# Editing an antibody Fv against ribosomal protein bS6

A lone tryptophan marks the site on small ribosomal subunit protein bS6 where this antibody Fv was modelled. It sits on a strand, near a patch of hydrophobic side chains flanked by charged ones. Nothing was tested at the bench, so all structures and binding effects here are computed predictions.

Target sequence: MAKYEILYIIRPNIEEEAKNALVARFDSILTDNGATVVESKDWEKRRLAYEIQDFREGLYHVVNVEANDATALNEFDRLSKINGDILRHMIVKLDA

Starting design: VH: QVQLKQSDAELVKPGASVKISCKASGYTFTNKIMHWVKQKPEQGLDWIGYIDLDNGNTKYNEKFKDKVTLTADKSSSTASMHLNSLTSEDSAVYFCKRQTVLLHYWGQGTTLTVSS VL: DILMTQSHKFMSTSVGDRVSITCKASQDIGELVAWYQQKPGRSPKVLIYSAFLRETGVPDRFTGSGSGTDFTLTISNVQSEDLTDYFCQQFRDAPLTFGVGTKLELK

Here is the predicted structure of the unmutated complex.
Amino acid sequence: MAKYEILYIIRPNIEEEAKNALVARFDSILTDNGATVVESKDWEKRRLAYEIQDFREGLYHVVNVEANDATALNEFDRLSKINGDILRHMIVKLDA
Amino acid sequence: QVQLKQSDAELVKPGASVKISCKASGYTFTNKIMHWVKQKPEQGLDWIGYIDLDNGNTKYNEKFKDKVTLTADKSSSTASMHLNSLTSEDSAVYFCKRQTVLLHYWGQGTTLTVSS
Amino acid sequence: DILMTQSHKFMSTSVGDRVSITCKASQDIGELVAWYQQKPGRSPKVLIYSAFLRETGVPDRFTGSGSGTDFTLTISNVQSEDLTDYFCQQFRDAPLTFGVGTKLELK
Repeated sequence: MAKYEILYIIRPNIEEEAKNALVARFDSILTDNGATVVESKDWEKRRLAYEIQDFREGLYHVVNVEANDATALNEFDRLSKINGDILRHMIVKLDA
Repeated sequence: QVQLKQSDAELVKPGASVKISCKASGYTFTNKIMHWVKQKPEQGLDWIGYIDLDNGNTKYNEKFKDKVTLTADKSSSTASMHLNSLTSEDSAVYFCKRQTVLLHYWGQGTTLTVSS
Repeated sequence: DILMTQSHKFMSTSVGDRVSITCKASQDIGELVAWYQQKPGRSPKVLIYSAFLRETGVPDRFTGSGSGTDFTLTISNVQSEDLTDYFCQQFRDAPLTFGVGTKLELK
């Protein structure tokens, strides 16, 4: 299994309930596509180095993922790009 | 809070071998991959390789594969780099570092001086 | 291997100025770049990671930008303690590769 880490940044003015639903949905995207979510947690750093969509900060969320291939990561990537509450996302294969 | 503590500076003779260690402490990582980097004075940084402390898997930069052996002790959260057949070209500062999307921490560095 | 190029080994500036340090990747790395400050005899300290994210404790005068192949570290209102070395690193693929660094000097 390959090891991946995902960081995604959620708009800071999201309602807490909506943020929790977003996180749960995106964790499910990974597990439904054959990956294992090893850890999914809010991160404490919130300042951006520059403005994104008129925001200077965001809610950081980190997911550690194990997968046999990139299927789940590709689906996460695709859905993150079209989600209006996700400002940025990054996917890194840690053991490349 | 993550800390990477490296072993002390070494002064060794050409032809000898040396072990440089790096102990991770603080935050418990899901990902336990430890990278190693060489920095020579007035020169760039060279990536040496990594070891995964969970499973012992390694990857080496081709230019170091015959010079370096990486080992790990999961129980002590310690990675070690073994350099063999030392020459003056191996004199450098060696760093361990964590590399994830969020974690960009370096050890304090271990200075290796190879001198006759 | 992904080559990271910093076109200027040295840049002259004055306290209070705005300076931009550039780094170019030889292939598309998305935003998987980090910027480090390194003072003599010290280990590197991350300032900016993932192109635009500021590390905890790093002053607001440090900002990062870019995506794909062209990346910039900008220091607004340069302070005397900022007159040191800066380098970029890509973390998309092994081998991890580094810019040769830019030394920021007093004009």

Numbering runs sequentially along each chain and follows no antibody scheme. At the start, heavy CDR-H3 lay across target E5, L7, M90, V92 and the tryptophan, W43. CDR-H1 and CDR-H2 reached target K3 and the C-terminal tail, while light CDR-L2 met the loop around target A49. Each variant was made from the best design so far, called the reference, and compared with it.

## Light E to Y at position 55

After the edit from E to Y at light position 55, the binder was predicted to bind more loosely. Neither side chain in this CDR-L2 position held a steady target contact, so the effect was probably indirect. Light Y49 and L53 gained packing on target M90 and L7, and light T56 a hydrogen bond to target R46. However, heavy T100 lost its hydrogen bond to target E5, and heavy V101 and light L32 came off target V92.

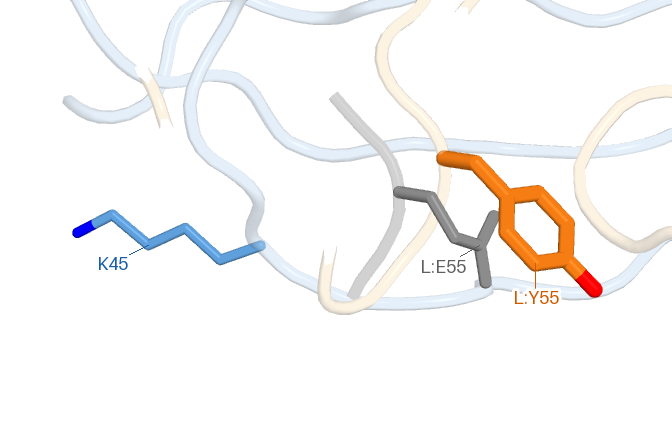
Light E to Y at position 55 near target K45, with the old side chain gray, the new one orange and the target blue. Each close-up shows one of several predicted models, with close polar atoms joined by dashes; the text goes by what most predictions agree on, which may be fewer bonds.

## Heavy K to Y at position 32

Following K to Y at heavy position 32, predicted binding was essentially unaltered. This CDR-H1 position had no steady target contact as lysine or as tyrosine, and the lysine stayed.

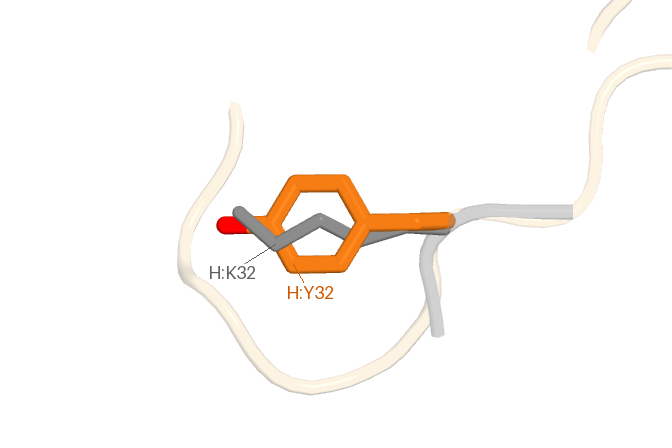
Heavy K to Y at position 32, with no target residue near enough to draw.

## Heavy L to K at position 102

The thing to know about L to K at heavy position 102 is that it weakened the modelled interaction. The CDR-H3 leucine had packed on target L7, W43, Y60 and V62, whereas lysine kept only W43. A charged side chain probably suited this hydrophobic patch poorly, and a new hydrogen bond from light T56 to target R46 did not compensate.

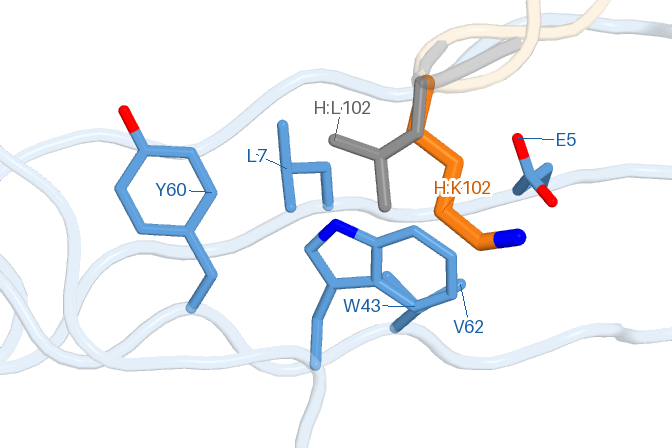
Heavy L to K at position 102, with target E5, L7, W43, Y60 and V62.

## Heavy L to Q at position 103

With L to Q in place at heavy position 103, expected binding was about the same as for the reference. Leucine had packed on target W43, which glutamine only grazed, suggesting that this contact contributed little. The edit was not kept.

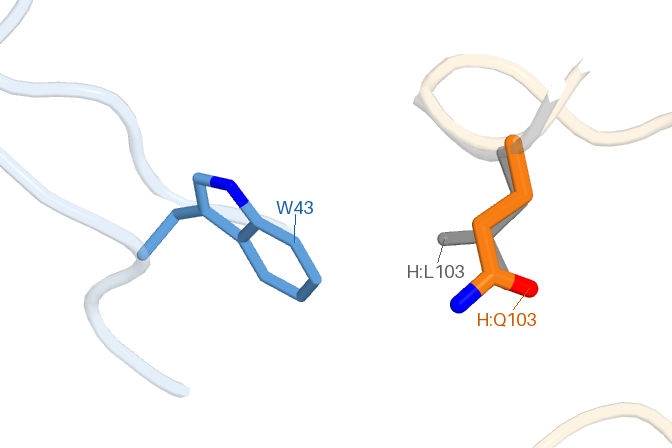
Heavy L to Q at position 103, beside target W43.

## Heavy Y to R at position 50 and light F to L at position 52

Taken together, Y to R at heavy position 50 and F to L at light position 52 appeared to disfavor predicted binding heavily. Heavy Y50 had packed on target D95 and hydrogen-bonded to its backbone. Light F52 had packed on target I9, Y50, I52, R88 and M90, with a backbone hydrogen bond to A49. The variant could not be placed reliably on the target, so its contacts were unknown. Losing either aromatic ring, or both, could have been responsible.

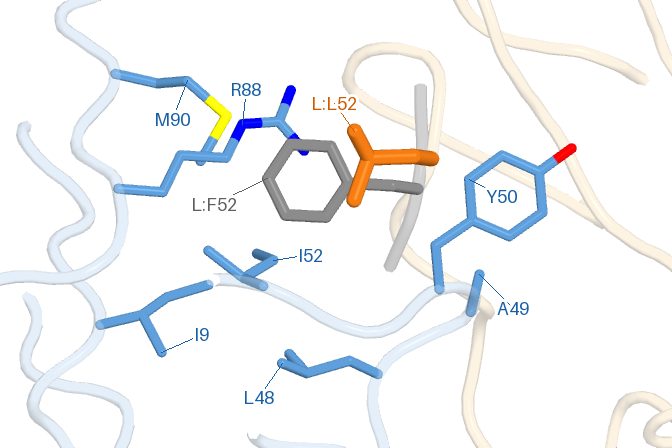
Light F to L at position 52, with target I9, L48, A49, Y50, I52, R88 and M90.

## Heavy N to S at position 31 and T to N at position 100

After N to S at heavy position 31 and T to N at heavy position 100, the binder was expected to bind less tightly. Both original residues had packed on target L94. Serine only brushed target K3, N64 and L94, while the new asparagine kept the hydrogen bond and packing with E5 but left L94. Heavy T30 also lost its hydrogen bond to target E39. Thinner cover of L94 may explain the result, though neither edit was tried alone.

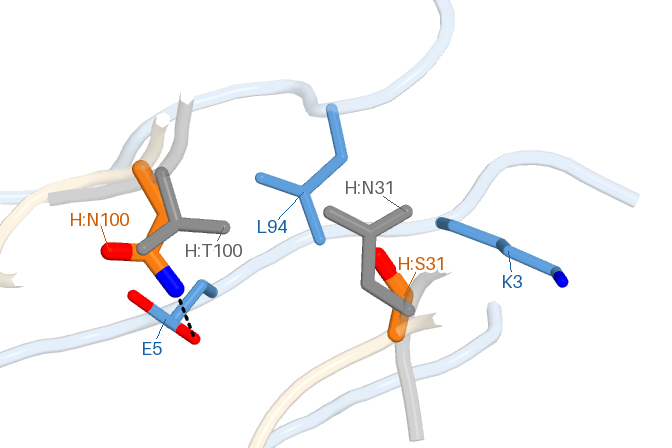
Heavy N to S at position 31 and T to N at position 100, with target K3, E5 and L94.

## Heavy T to P at position 30 and light R to L at position 92

Following T to P at heavy position 30 and R to L at light position 92, predicted binding was enhanced. Proline kept the threonine's packing on target V38 and N64 and traded its hydrogen bond to E39 for packing. Nearby, heavy F29 gained contact with target V62. In CDR-L3, arginine had made no steady contact, and leucine just reached target A96. Proline may have stiffened CDR-H1 in a useful shape, but the two edits could not be separated. Both were carried into the new reference.

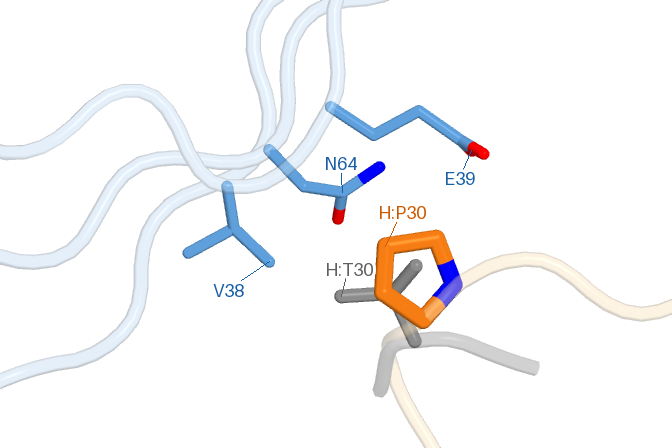
Heavy T to P at position 30, with target V38, E39 and N64.

## Heavy L to F at position 103

The edit from L to F at heavy position 103 left the modelled interaction much as it was. In this reference the leucine no longer touched the target steadily. Phenylalanine packed on target W43, but pairing the rings brought no evident benefit, and the edit was dropped.

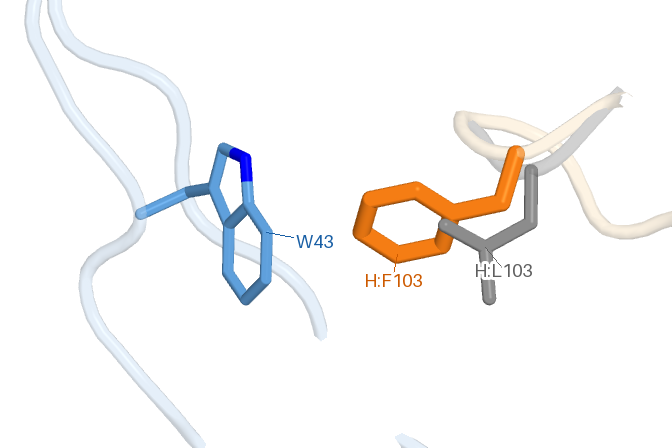
Heavy L to F at position 103, beside target W43.

## Light F to N at position 91

With F to N at light position 91, computed binding was weaker than for the reference. The CDR-L3 phenylalanine had packed on target V92, with which asparagine made only glancing contact. Light L32 also came off V92, and light E55 lost a salt bridge to target R46 that it had in this reference. The small polar residue probably left this hydrophobic spot poorly covered.

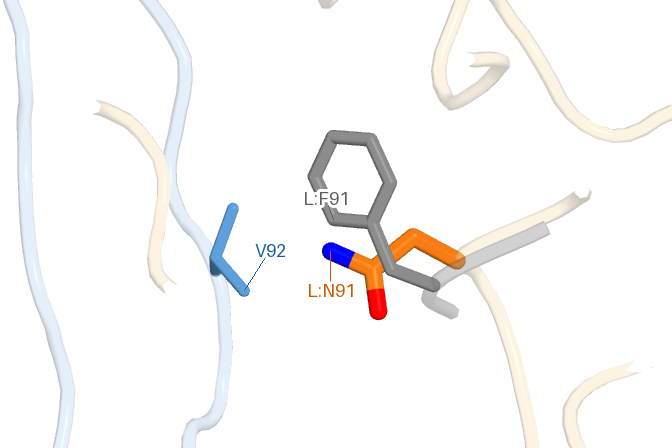
Light F to N at position 91, beside target V92.

## Heavy L to G at position 103

Taken on its own, L to G at heavy position 103 appeared to favor predicted binding, and the variant became the reference. Neither residue contacted the target steadily. Elsewhere, heavy N31 gained packing and a hydrogen bond with target E5 as heavy T100 lost its bond there, and heavy D54 regained a salt bridge to target K3. Heavy F29 and I33 came off target V62 and D95, respectively. Glutamine and phenylalanine had changed little here, so glycine's small size or backbone freedom may have let the loops settle differently.

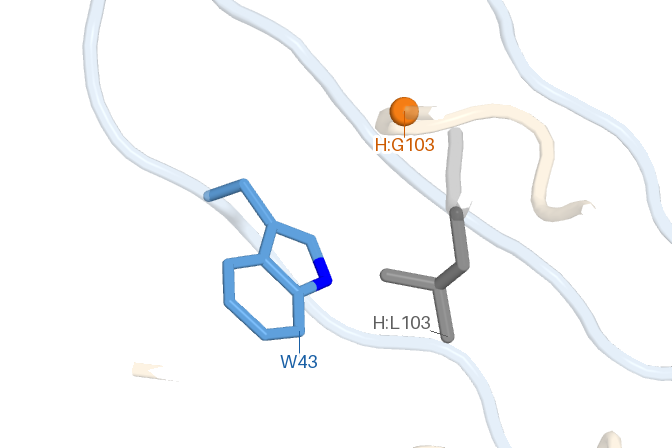
Heavy L to G at position 103, near target W43.

## Heavy K to Y at position 32, alongside heavy G103

After K to Y at heavy position 32 was repeated on the updated reference, the binder was predicted to bind as before. Again neither side chain engaged the target steadily, and the lysine was retained.

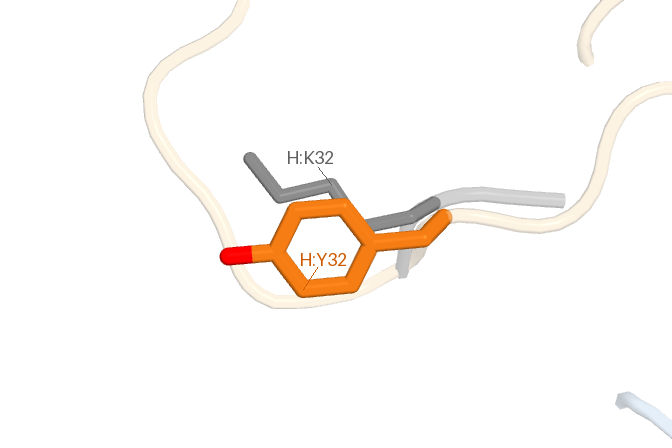
Heavy K to Y at position 32, with no target residue within drawing range.

## Light E to Q at position 55

Following E to Q at light position 55, modelled binding was about unchanged, and the edit was set aside. Neither residue had a steady target contact. Heavy V101 gained target I6 and lost V92, while light L53 left target L7 and Y60. Removing the charge was tolerated, so tyrosine's earlier cost may have come from its bulk.

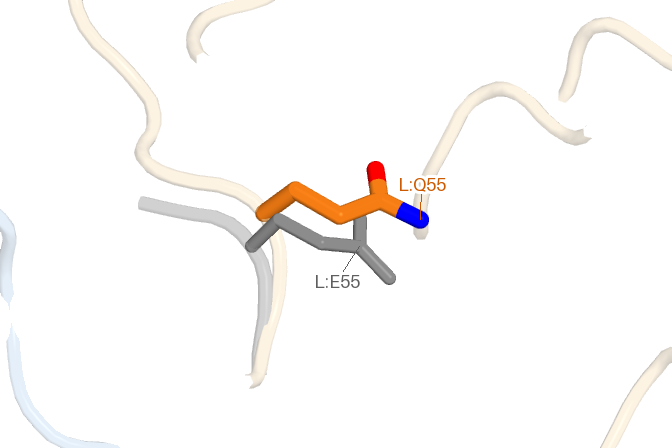
Light E to Q at position 55, with no target residue close enough to show.

## Heavy Q to I at position 99

The edit from Q to I at heavy position 99 strengthened the predicted interaction and was carried forward. Neither side chain touched the target steadily. Heavy V101 gained packing on target I6, but heavy L102 lost packing on target R46, light L53 left target L7, and light F52 lost its backbone hydrogen bond to target A49. These contacts did not explain the gain, although a branched hydrophobic residue may have supported CDR-H3 from within.

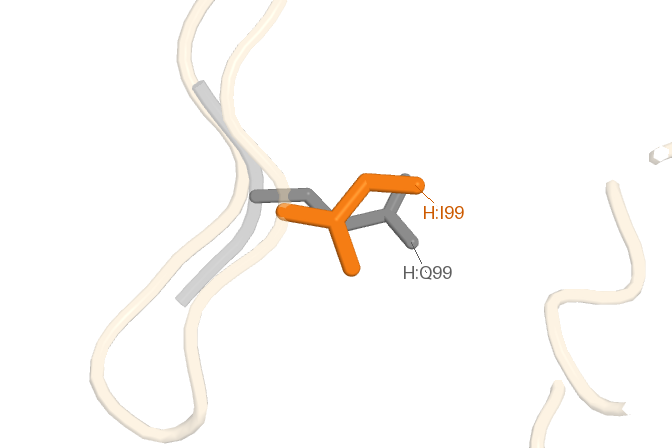
Heavy Q to I at position 99, with no target residue near enough to appear.

## Light R to G at position 54

With R to G at light position 54, expected binding roughly matched the reference, which stayed unchanged. The CDR-L2 arginine had hydrogen-bonded to the backbone of target L48 and A49 and packed on A49. Glycine hardly reached A49, so those contacts seemed dispensable.

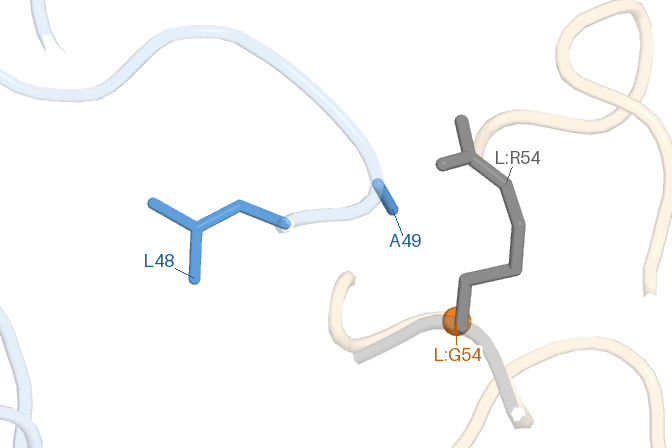
Light R to G at position 54, with target L48 and A49.

## Heavy P to L at position 30 and light R to M at position 54

As a pair, P to L at heavy position 30 and R to M at light position 54 appeared to disfavor predicted binding. Leucine kept the proline's packing on target V38 but lost E39 and N64. Methionine packed on target A49 without the arginine's hydrogen bonds. Light F52 recovered its backbone bond to target A49, and light L53 its packing on target L7 and Y60. Since glycine had been tolerated at light 54, losing the proline was the likelier cause, though this was not isolated.

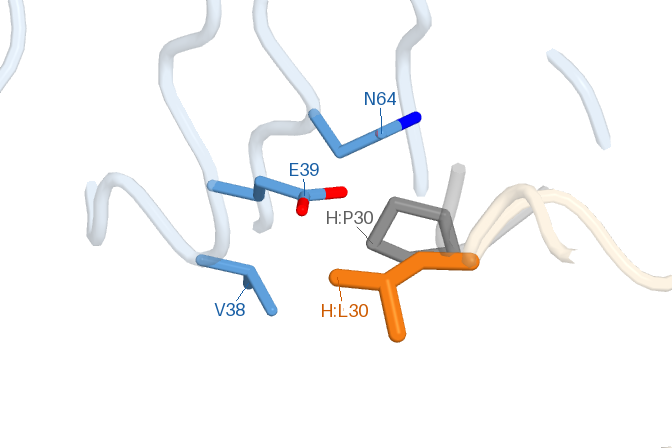
Heavy P to L at position 30, with target V38, E39 and N64.

## The resulting design

The best design carried T to P at heavy position 30, Q to I at heavy 99, L to G at heavy 103 and R to L at light 92. Its interface was modelled with confidence, and its predicted binding was far better than that of the start.

Final sequence: VH: QVQLKQSDAELVKPGASVKISCKASGYTFPNKIMHWVKQKPEQGLDWIGYIDLDNGNTKYNEKFKDKVTLTADKSSSTASMHLNSLTSEDSAVYFCKRITVLGHYWGQGTTLTVSS VL: DILMTQSHKFMSTSVGDRVSITCKASQDIGELVAWYQQKPGRSPKVLIYSAFLRETGVPDRFTGSGSGTDFTLTISNVQSEDLTDYFCQQFLDAPLTFGVGTKLELK

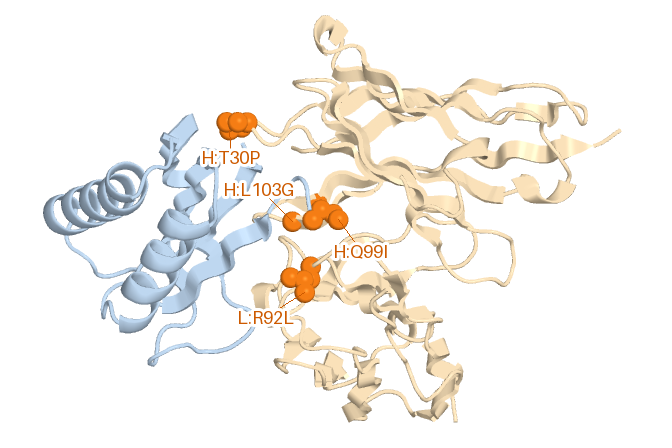
The whole final complex, with the target pale blue, the binder pale orange and side chains that differ from the start as orange spheres.

## What the target wants from a binder

The predictions favored hydrophobic cover of the target's strands. In the final model, heavy V101 lay on target I6, L7, V62, M90 and V92, heavy F29 and L102 on target W43 and V62, and light F91 on target M90. Polar partners surrounded this core: heavy Y27 and N31 hydrogen-bonded to target E5, heavy D52 and D54 paired with target K3, and light E31 and D60 met target R88 and R47. These salt bridges were never tested by an edit.

The preferred loops had proline at heavy 30 (gained together with leucine at light 92), isoleucine at heavy 99 and glycine at heavy 103. The last two helped without steady target contact, whereas heavy 32 and light 54 tolerated the single edits tried.

The predictions argued against lysine at heavy 102, asparagine at light 91, tyrosine at light 55, and the paired edits that loosened packing on target L94. Above all, they favored keeping the aromatic residues heavy Y50 and light F52, whose joint replacement cost the most.